A nanobody against a Eubacteriales DNA methyltransferase

The site on this DNA (cytosine-5-)-methyltransferase from Eubacteriales posed a problem of mixed chemistry. Tryptophan and tyrosine rings shared the surface with glutamates and lysines, so a binder had to cover aromatic surface without leaving the neighboring charges cut off from water or a polar partner.

The target sequence was: MLVAENVRGFDKLEKNAELFKVFLKNFYNAWGLEARETIKPISVKYVKEKGGNPYLRFDYEMYGKKEWLHVTGSGTWY

The starting nanobody, a VHH of 119 residues, was: QVKLQESGGGLVQPGGSLRLSCASSVPVSGLHFMGWYRQAPGKQRELVAGIFKSGSTAYADSVKGRFTISRDDAKNTVFLQMNSLTTEDTAVYYCNAHELIGGRGTEYWGQGTQVTVSS

Predicted structure:
């Protein structure tokens, strides 16, 4: 159901595109059926702040509420 | 493993109030989502209220304005304040938590607590 290529900002991920694809599948499957049906991806972008580790910022909705999280280079998120 | 312990259910008259508690064996501030679901006989389980790690809250339309979810990080507990109860609120209420770490998610459920609204 969720298609990573349709998420705003995907086309700018370049080398990080595969990381995001794997993340999105795992993220979707991490939720129970009721919650996962409410997930609406908003956007993804690469972030590298001075002195910090790079990550992907993923913005989404769940139960109609906007949320976001960090996707690390190892594929974990927080 | 996260363990969730519900309390606070019972019998209440229409118009009354109850406060449900869900104690967590791990810091609730670290869980990505905690929620209350309910299931009445013959019906599908539905979300009642949820609270995200960010502090954002979500409610079913049928309970907006009457129920309030809150999180007390010091007590590792999530609460559901239920006001202006009606017979339509009669159900088993389940605490739920999601831990979304390590590229996989883990979902935890409490045992359920019965709420009965009856004259």
């Amino acid at each position: 159901m969720l298609v990573a290529e349709n998420v705003r900002g995907f086309d700018k991920l370049e080398k990080n595109a595969e990381l995001f694809k794997v993340f999105l599948k795992n993220f979707y499957n991490a939720w129970g059926l009721e919650a996962r049906e409410t997930i609406k991806p908003i956007s993804v972008k690469y972030v590298k702040e001075k002195g910090g580790n790079p990550y992907l910022r993923f913005d989404y909705e769940m139960y109609g509420k906007k949320e976001w999280l960090h996707v690390t280079g190892s594929g974990t998120w927080y | 493993q996260v363990k969730l312990q519900e309390s606070g259910g019972g019998l209440v008259q229409p118009g009354g109030s109850l406060r449900l508690s869900c104690a967590s064996s791990v810091p609730v501030s670290g869980l990505h989502f905690m929620g209350w679901y309910r299931q009445a006989p013959g019906k599908q389980r539905e979300l009642v209220a949820g609270i995200f790690k960010s502090g954002s809250t979500a409610y079913a339309d049928s309970v907006k304005g009457r129920f309030t979810i809150s999180r007390d990080d010091a007590k590792n507990t999530v609460f559901l304040q239920m006001n202006s109860l009606t017979t339509e609120d009669t159900a088993v209420y389940y605490c739920n938590a999601h831990e979304l770490i390590g590229g996989r998610g883990t979902e935890y459920w409490g045992q359920g607590t019965q709420v009965t609204v009856s004259s």

All structures and binding outcomes here were predicted, with no experimental measurement behind them. Residues are numbered sequentially along each chain, not by an antibody scheme.

In the starting model, the binder's F33 in CDR1 lay against target W31 and Y63, while H98 and L100 in CDR3 also met W31. From CDR2, F52 rested on target M62, K65 and E67, S54 and S56 hydrogen-bonded to E67, and A58 and the backbone of T57 engaged K65. From the framework, Y37 and L47 met target Y63, Y37 also touched target E34, and R45 formed a salt bridge with that glutamate. Each variant was built on and compared with the best design so far, called the template.

The first variant carried F52→Y + L100→T, and the predicted consequence was greatly weakened binding. The CDR2 phenylalanine, which had lain on target M62, K65 and E67, acquired a hydroxyl, while the CDR3 leucine against target W31 became smaller and more polar. The complex could not be modelled reliably, and this pair alone could not show which mutation was responsible.

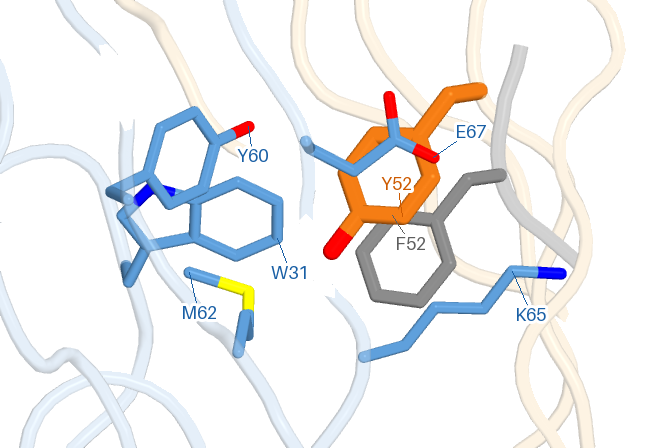
The binder's F52→Y mutation, with the old side chain in gray, the new one in orange, and target W31, Y60, M62, K65 and E67 in blue. Only one of the repeated predictions is pictured each time, with dashes for its possible hydrogen bonds; some don't hold up in repeat predictions, and the text doesn't count them.

Made alone within the binder, the F52→Y change sharply decreased its predicted affinity. Again no dependable binding geometry emerged, so the hydroxyl was enough to do the damage without any change in CDR3. Perhaps the ring sat too snugly among target M62, K65 and E67 to accept an extra polar atom.

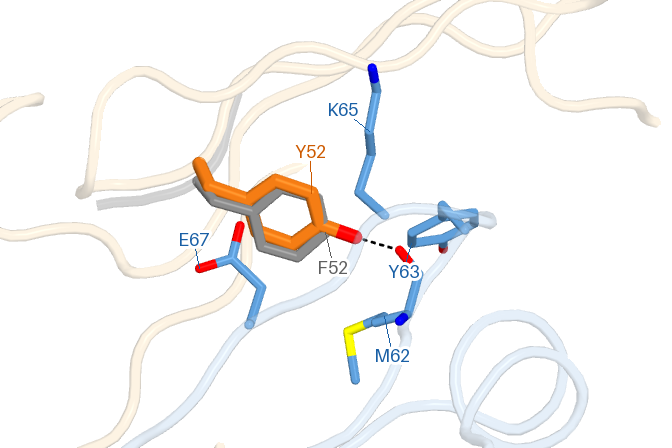
Binder F52→Y beside target M62, Y63, K65 and E67.

From what the model said, F33→R + F52→G likely diminished binding severely. The CDR1 ring against target W31 and Y63 gave way to a flexible, charged chain, and the CDR2 position lost its side chain altogether. Removing so much aromatic surface was a plausible cause, though the new contacts were uncertain and the two effects could not be separated.

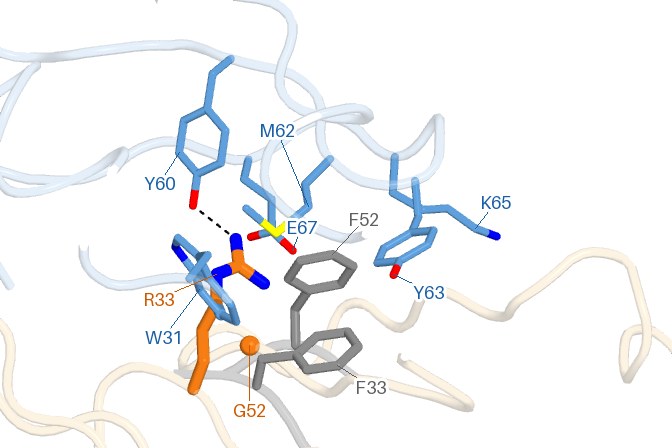
Binder F33→R + F52→G with target W31, Y60, M62, Y63, K65 and E67.

Binding after S56→K + R104→W was computed to be weaker. In CDR2, S56 had hydrogen-bonded to target E67, whereas R104 in CDR3 had only grazed target A30 and W77. A lysine near a glutamate looked attractive on paper, but its long chain may have been unable to replace a short hydroxyl contact. With no trustworthy structure, the bulky tryptophan remained a suspect too.

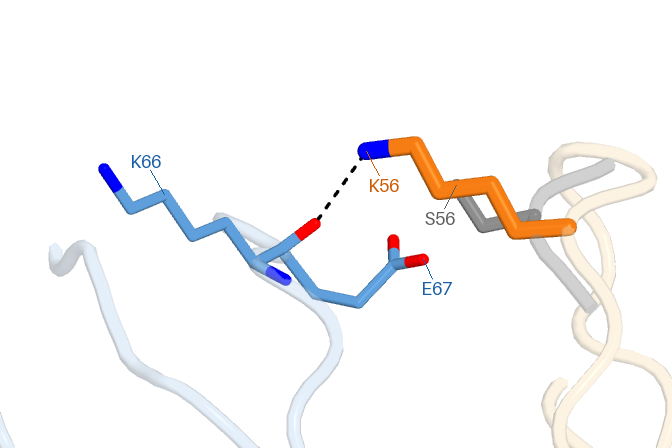
Binder S56→K near target K66 and E67.

The next variant examined F33→Y. Predicted binding was greatly diminished by it. The phenylalanine had leaned on target W31 and Y63, and with tyrosine the nanobody could not be placed with any certainty. Since the ring was retained, I inferred that the hydroxyl either crowded its neighbors or was costly to remove from water.

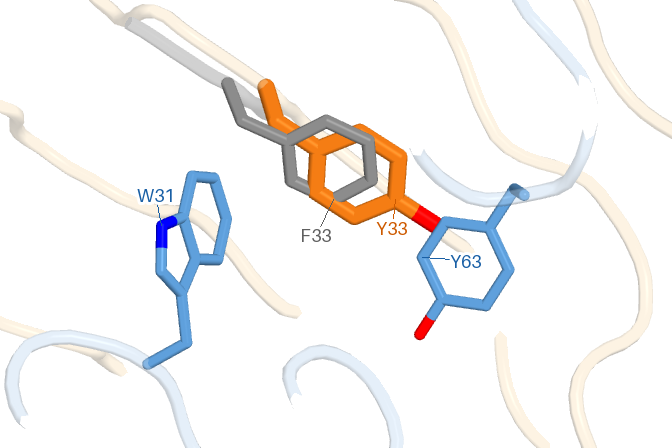
Binder F33→Y with target W31 and Y63.

The outcome of H98→V was no real change in modelled binding. Valine kept this CDR3 position in contact with target W31. Elsewhere, binder E107 gained a hydrogen bond to the backbone of target G32, while binder T57 lost its backbone bond to K65 and binder L100 slipped off W31. These shifts may have offset each other, and the mutation was not kept.

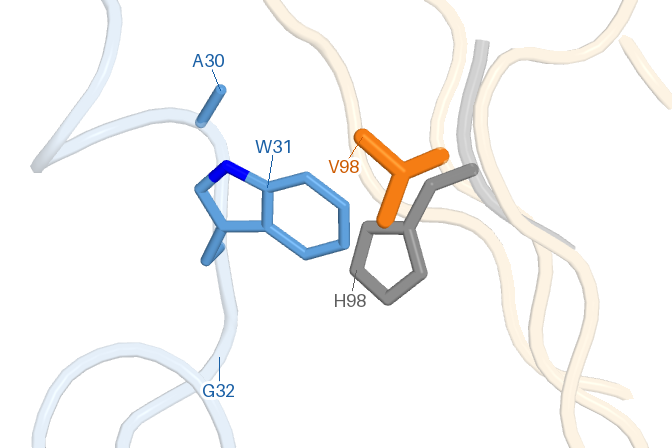
Binder H98→V alongside target A30, W31 and G32.

For S54→A, the predicted consequence was weakened binding. The mutation removed only the CDR2 hydroxyl that had bonded to target E67. Although the resulting complex was too uncertain to read, a loss from so small a change suggested that this bond to the carboxylate was useful.

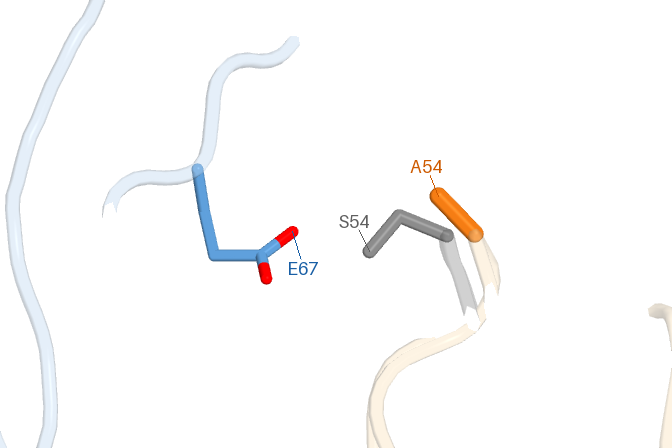
Binder S54→A and target E67.

Within the binder, the H32→M + G102→H change did not appreciably alter predicted affinity. In CDR1, H32 had lacked a steady partner, and methionine reached target W31, but binder L100 lost its contact with that same ring. Position 102 in CDR3 only brushed target T76 before and after. One hydrophobic contact had apparently been traded for another, and the starting design remained the template.

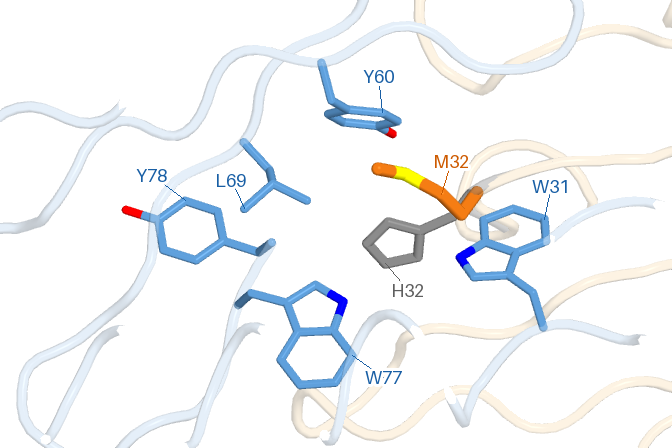
Binder H32→M among target W31, Y60, L69, W77 and Y78.

According to the model, L100→H + R104→L likely enhanced binding by a large margin. Where leucine had simply touched target W31, H100 nestled against A30, W31 and W77 and hydrogen-bonded to both W77 and the backbone of A30. A flat ring with polar nitrogens seemed well suited to this aromatic patch. Binder position 104 stayed at the fringe of A30 and W77. The contacts pointed toward histidine, but neither CDR3 mutation was tested alone, so the gain belonged to the pair. This variant became the template.

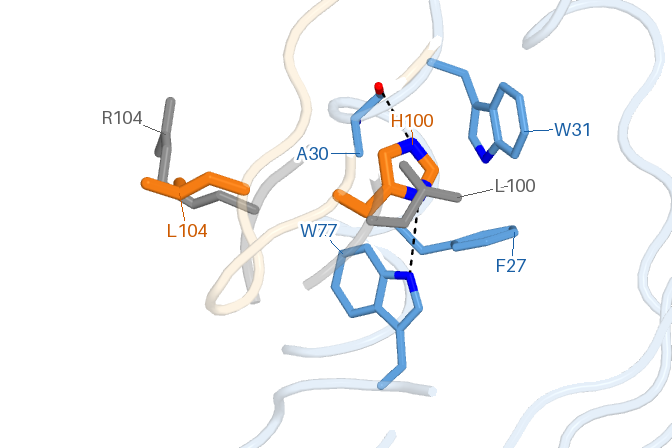
Binder L100→H + R104→L with target F27, A30, W31 and W77.

Binding after F33→Y, now made on the new template, was predicted to be much weaker. This time the structure was interpretable, and tyrosine met target W31 and Y63 just as phenylalanine had. The contacts therefore did not explain the loss, but its recurrence in a second background argued that the position tolerated the hydroxyl poorly.

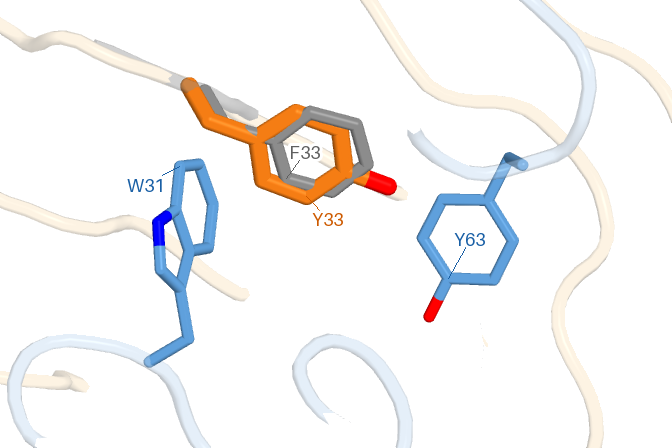
Binder F33→Y beside target W31 and Y63.

Another variant examined S56→Y, and computed binding was greatly diminished by it. Serine had bonded to target E67, while tyrosine yielded no reliable arrangement of the complex. Tyrosine also offered a hydroxyl, but much farther from the backbone. Together with the earlier lysine variant, this suggested that the CDR2 position needed a short side chain.

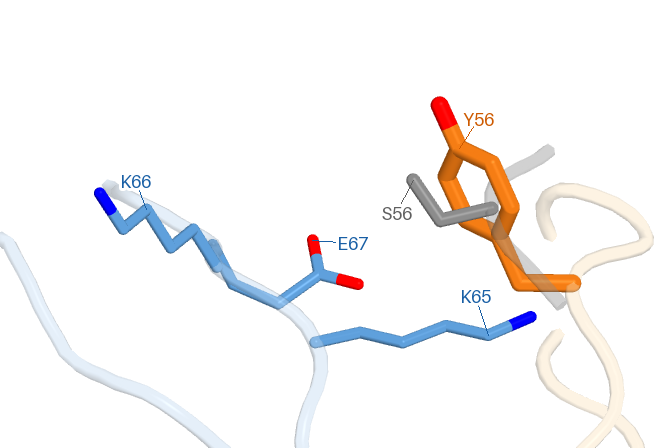
Binder S56→Y near target K65, K66 and E67.

The outcome of A58→V was essentially unchanged predicted binding. At this CDR2 position, valine kept alanine's contact with target K65 and extended to Y63, and binder S56 also settled against K65. The added contact brought no clear benefit, so the template kept its alanine.

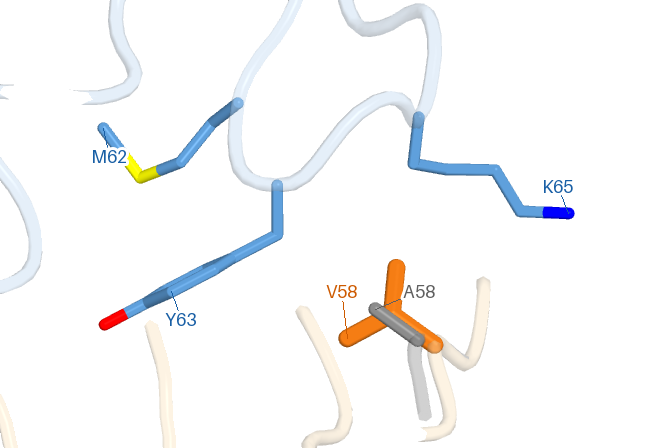
Binder A58→V with target M62, Y63 and K65.

With H98→E, the modelled consequence was strengthened binding. In the template, H98 by now both touched target W31 and hydrogen-bonded to the backbone of G32. Glutamate did the same, while binder H100 lost its bond to the backbone of target A30. A carboxylate might have been a better partner for a backbone amide, but the contacts alone did not account for the gain. The mutation was carried forward.

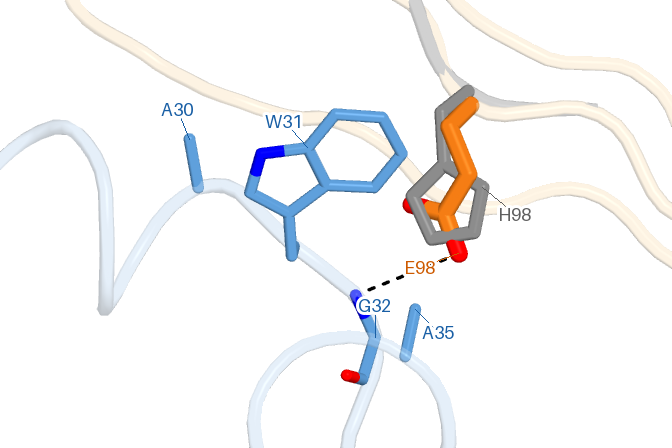
Binder H98→E alongside target A30, W31, G32 and A35.

Within that binder, the A58→P change increased predicted affinity. Proline added target Y63 to alanine's contact with K65, and binder S56 came to rest on K65. Valine had made the same contacts without benefit, so they were unlikely to be the whole explanation. Proline's ring may have fitted more closely or stiffened the end of CDR2, although the two mutations were made on different templates. This variant became the template.

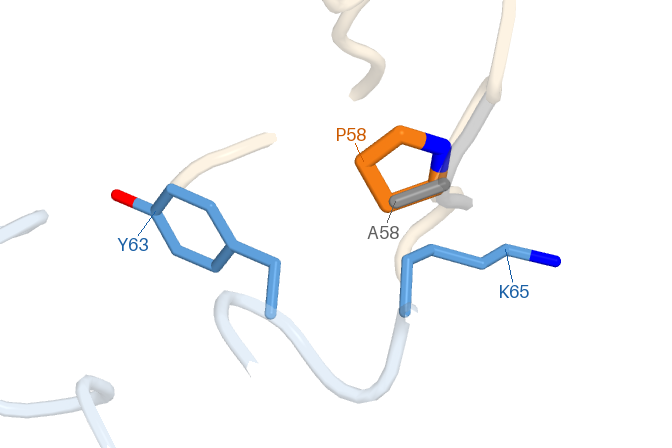
Binder A58→P with target Y63 and K65.

From what the model said, F52→I likely diminished binding greatly. Isoleucine still met target K65 and E67, but touched Y63 in place of M62. Over in CDR3, binder H100 regained its bond to the backbone of target A30 while losing both its packing and its hydrogen bond with W77. Hydrophobicity alone seemed insufficient, and the flat phenyl ring may have helped seat the whole nanobody. The template kept F52.

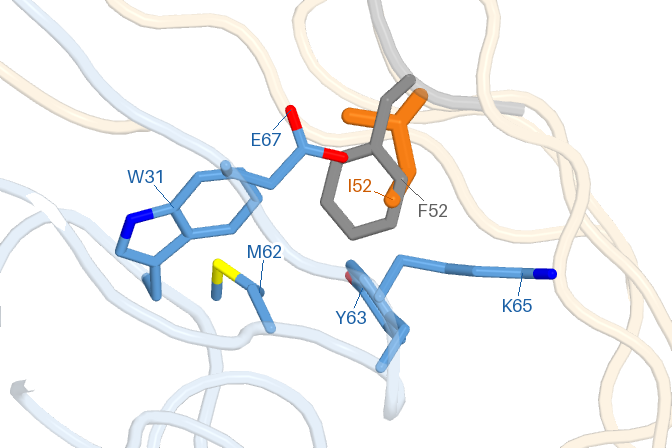
Binder F52→I among target W31, M62, Y63, K65 and E67.

Binding after T106→S was computed to be about the same. Either side chain at this CDR3 position made only glancing contact with target A30, so threonine's methyl group probably had little to do at the interface. The template was left unchanged.

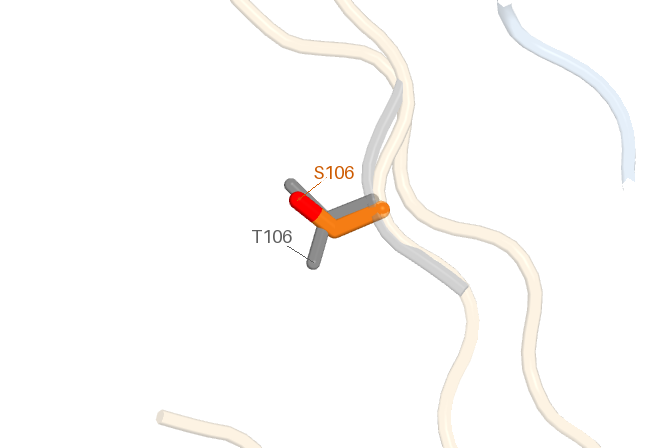
Binder T106→S, with no target residue close enough to be drawn.

The best design overall carried A58→P + H98→E + L100→H + R104→L. It was predicted to bind far better than the starting nanobody, and its interface was modelled with confidence.

Its sequence was: QVKLQESGGGLVQPGGSLRLSCASSVPVSGLHFMGWYRQAPGKQRELVAGIFKSGSTPYADSVKGRFTISRDDAKNTVFLQMNSLTTEDTAVYYCNAEEHIGGLGTEYWGQGTQVTVSS

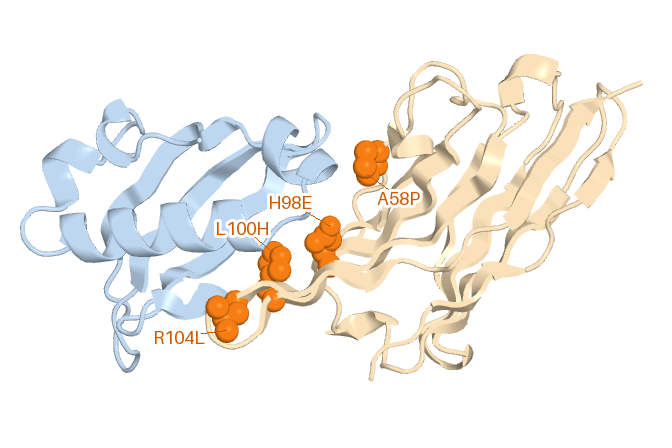
The final complex, with the target in pale blue, the binder in pale orange, and the side chains that differ from the start as orange spheres.

Taken together, the predictions favored plain phenyl rings at binder positions 33 and 52, the first against target W31 and Y63 and the second across M62, K65 and E67. They favored serines at binder 54 and 56 for target E67, and proline at 58 beside target Y63 and K65. In CDR3 they preferred glutamate at 98, facing target W31 and the G32 backbone, and histidine at 100, against target A30, W31 and W77, accompanied by leucine at 104. Framework Y37, R45 and L47 kept their contacts around target E34 and Y63 but were never varied. Neither was binder E107, which ended near the like charge of target E34. The changes to avoid, by these predictions, were adding a hydroxyl to either phenylalanine, replacing either ring, removing the hydroxyl at 54, and putting a long or bulky side chain at 56.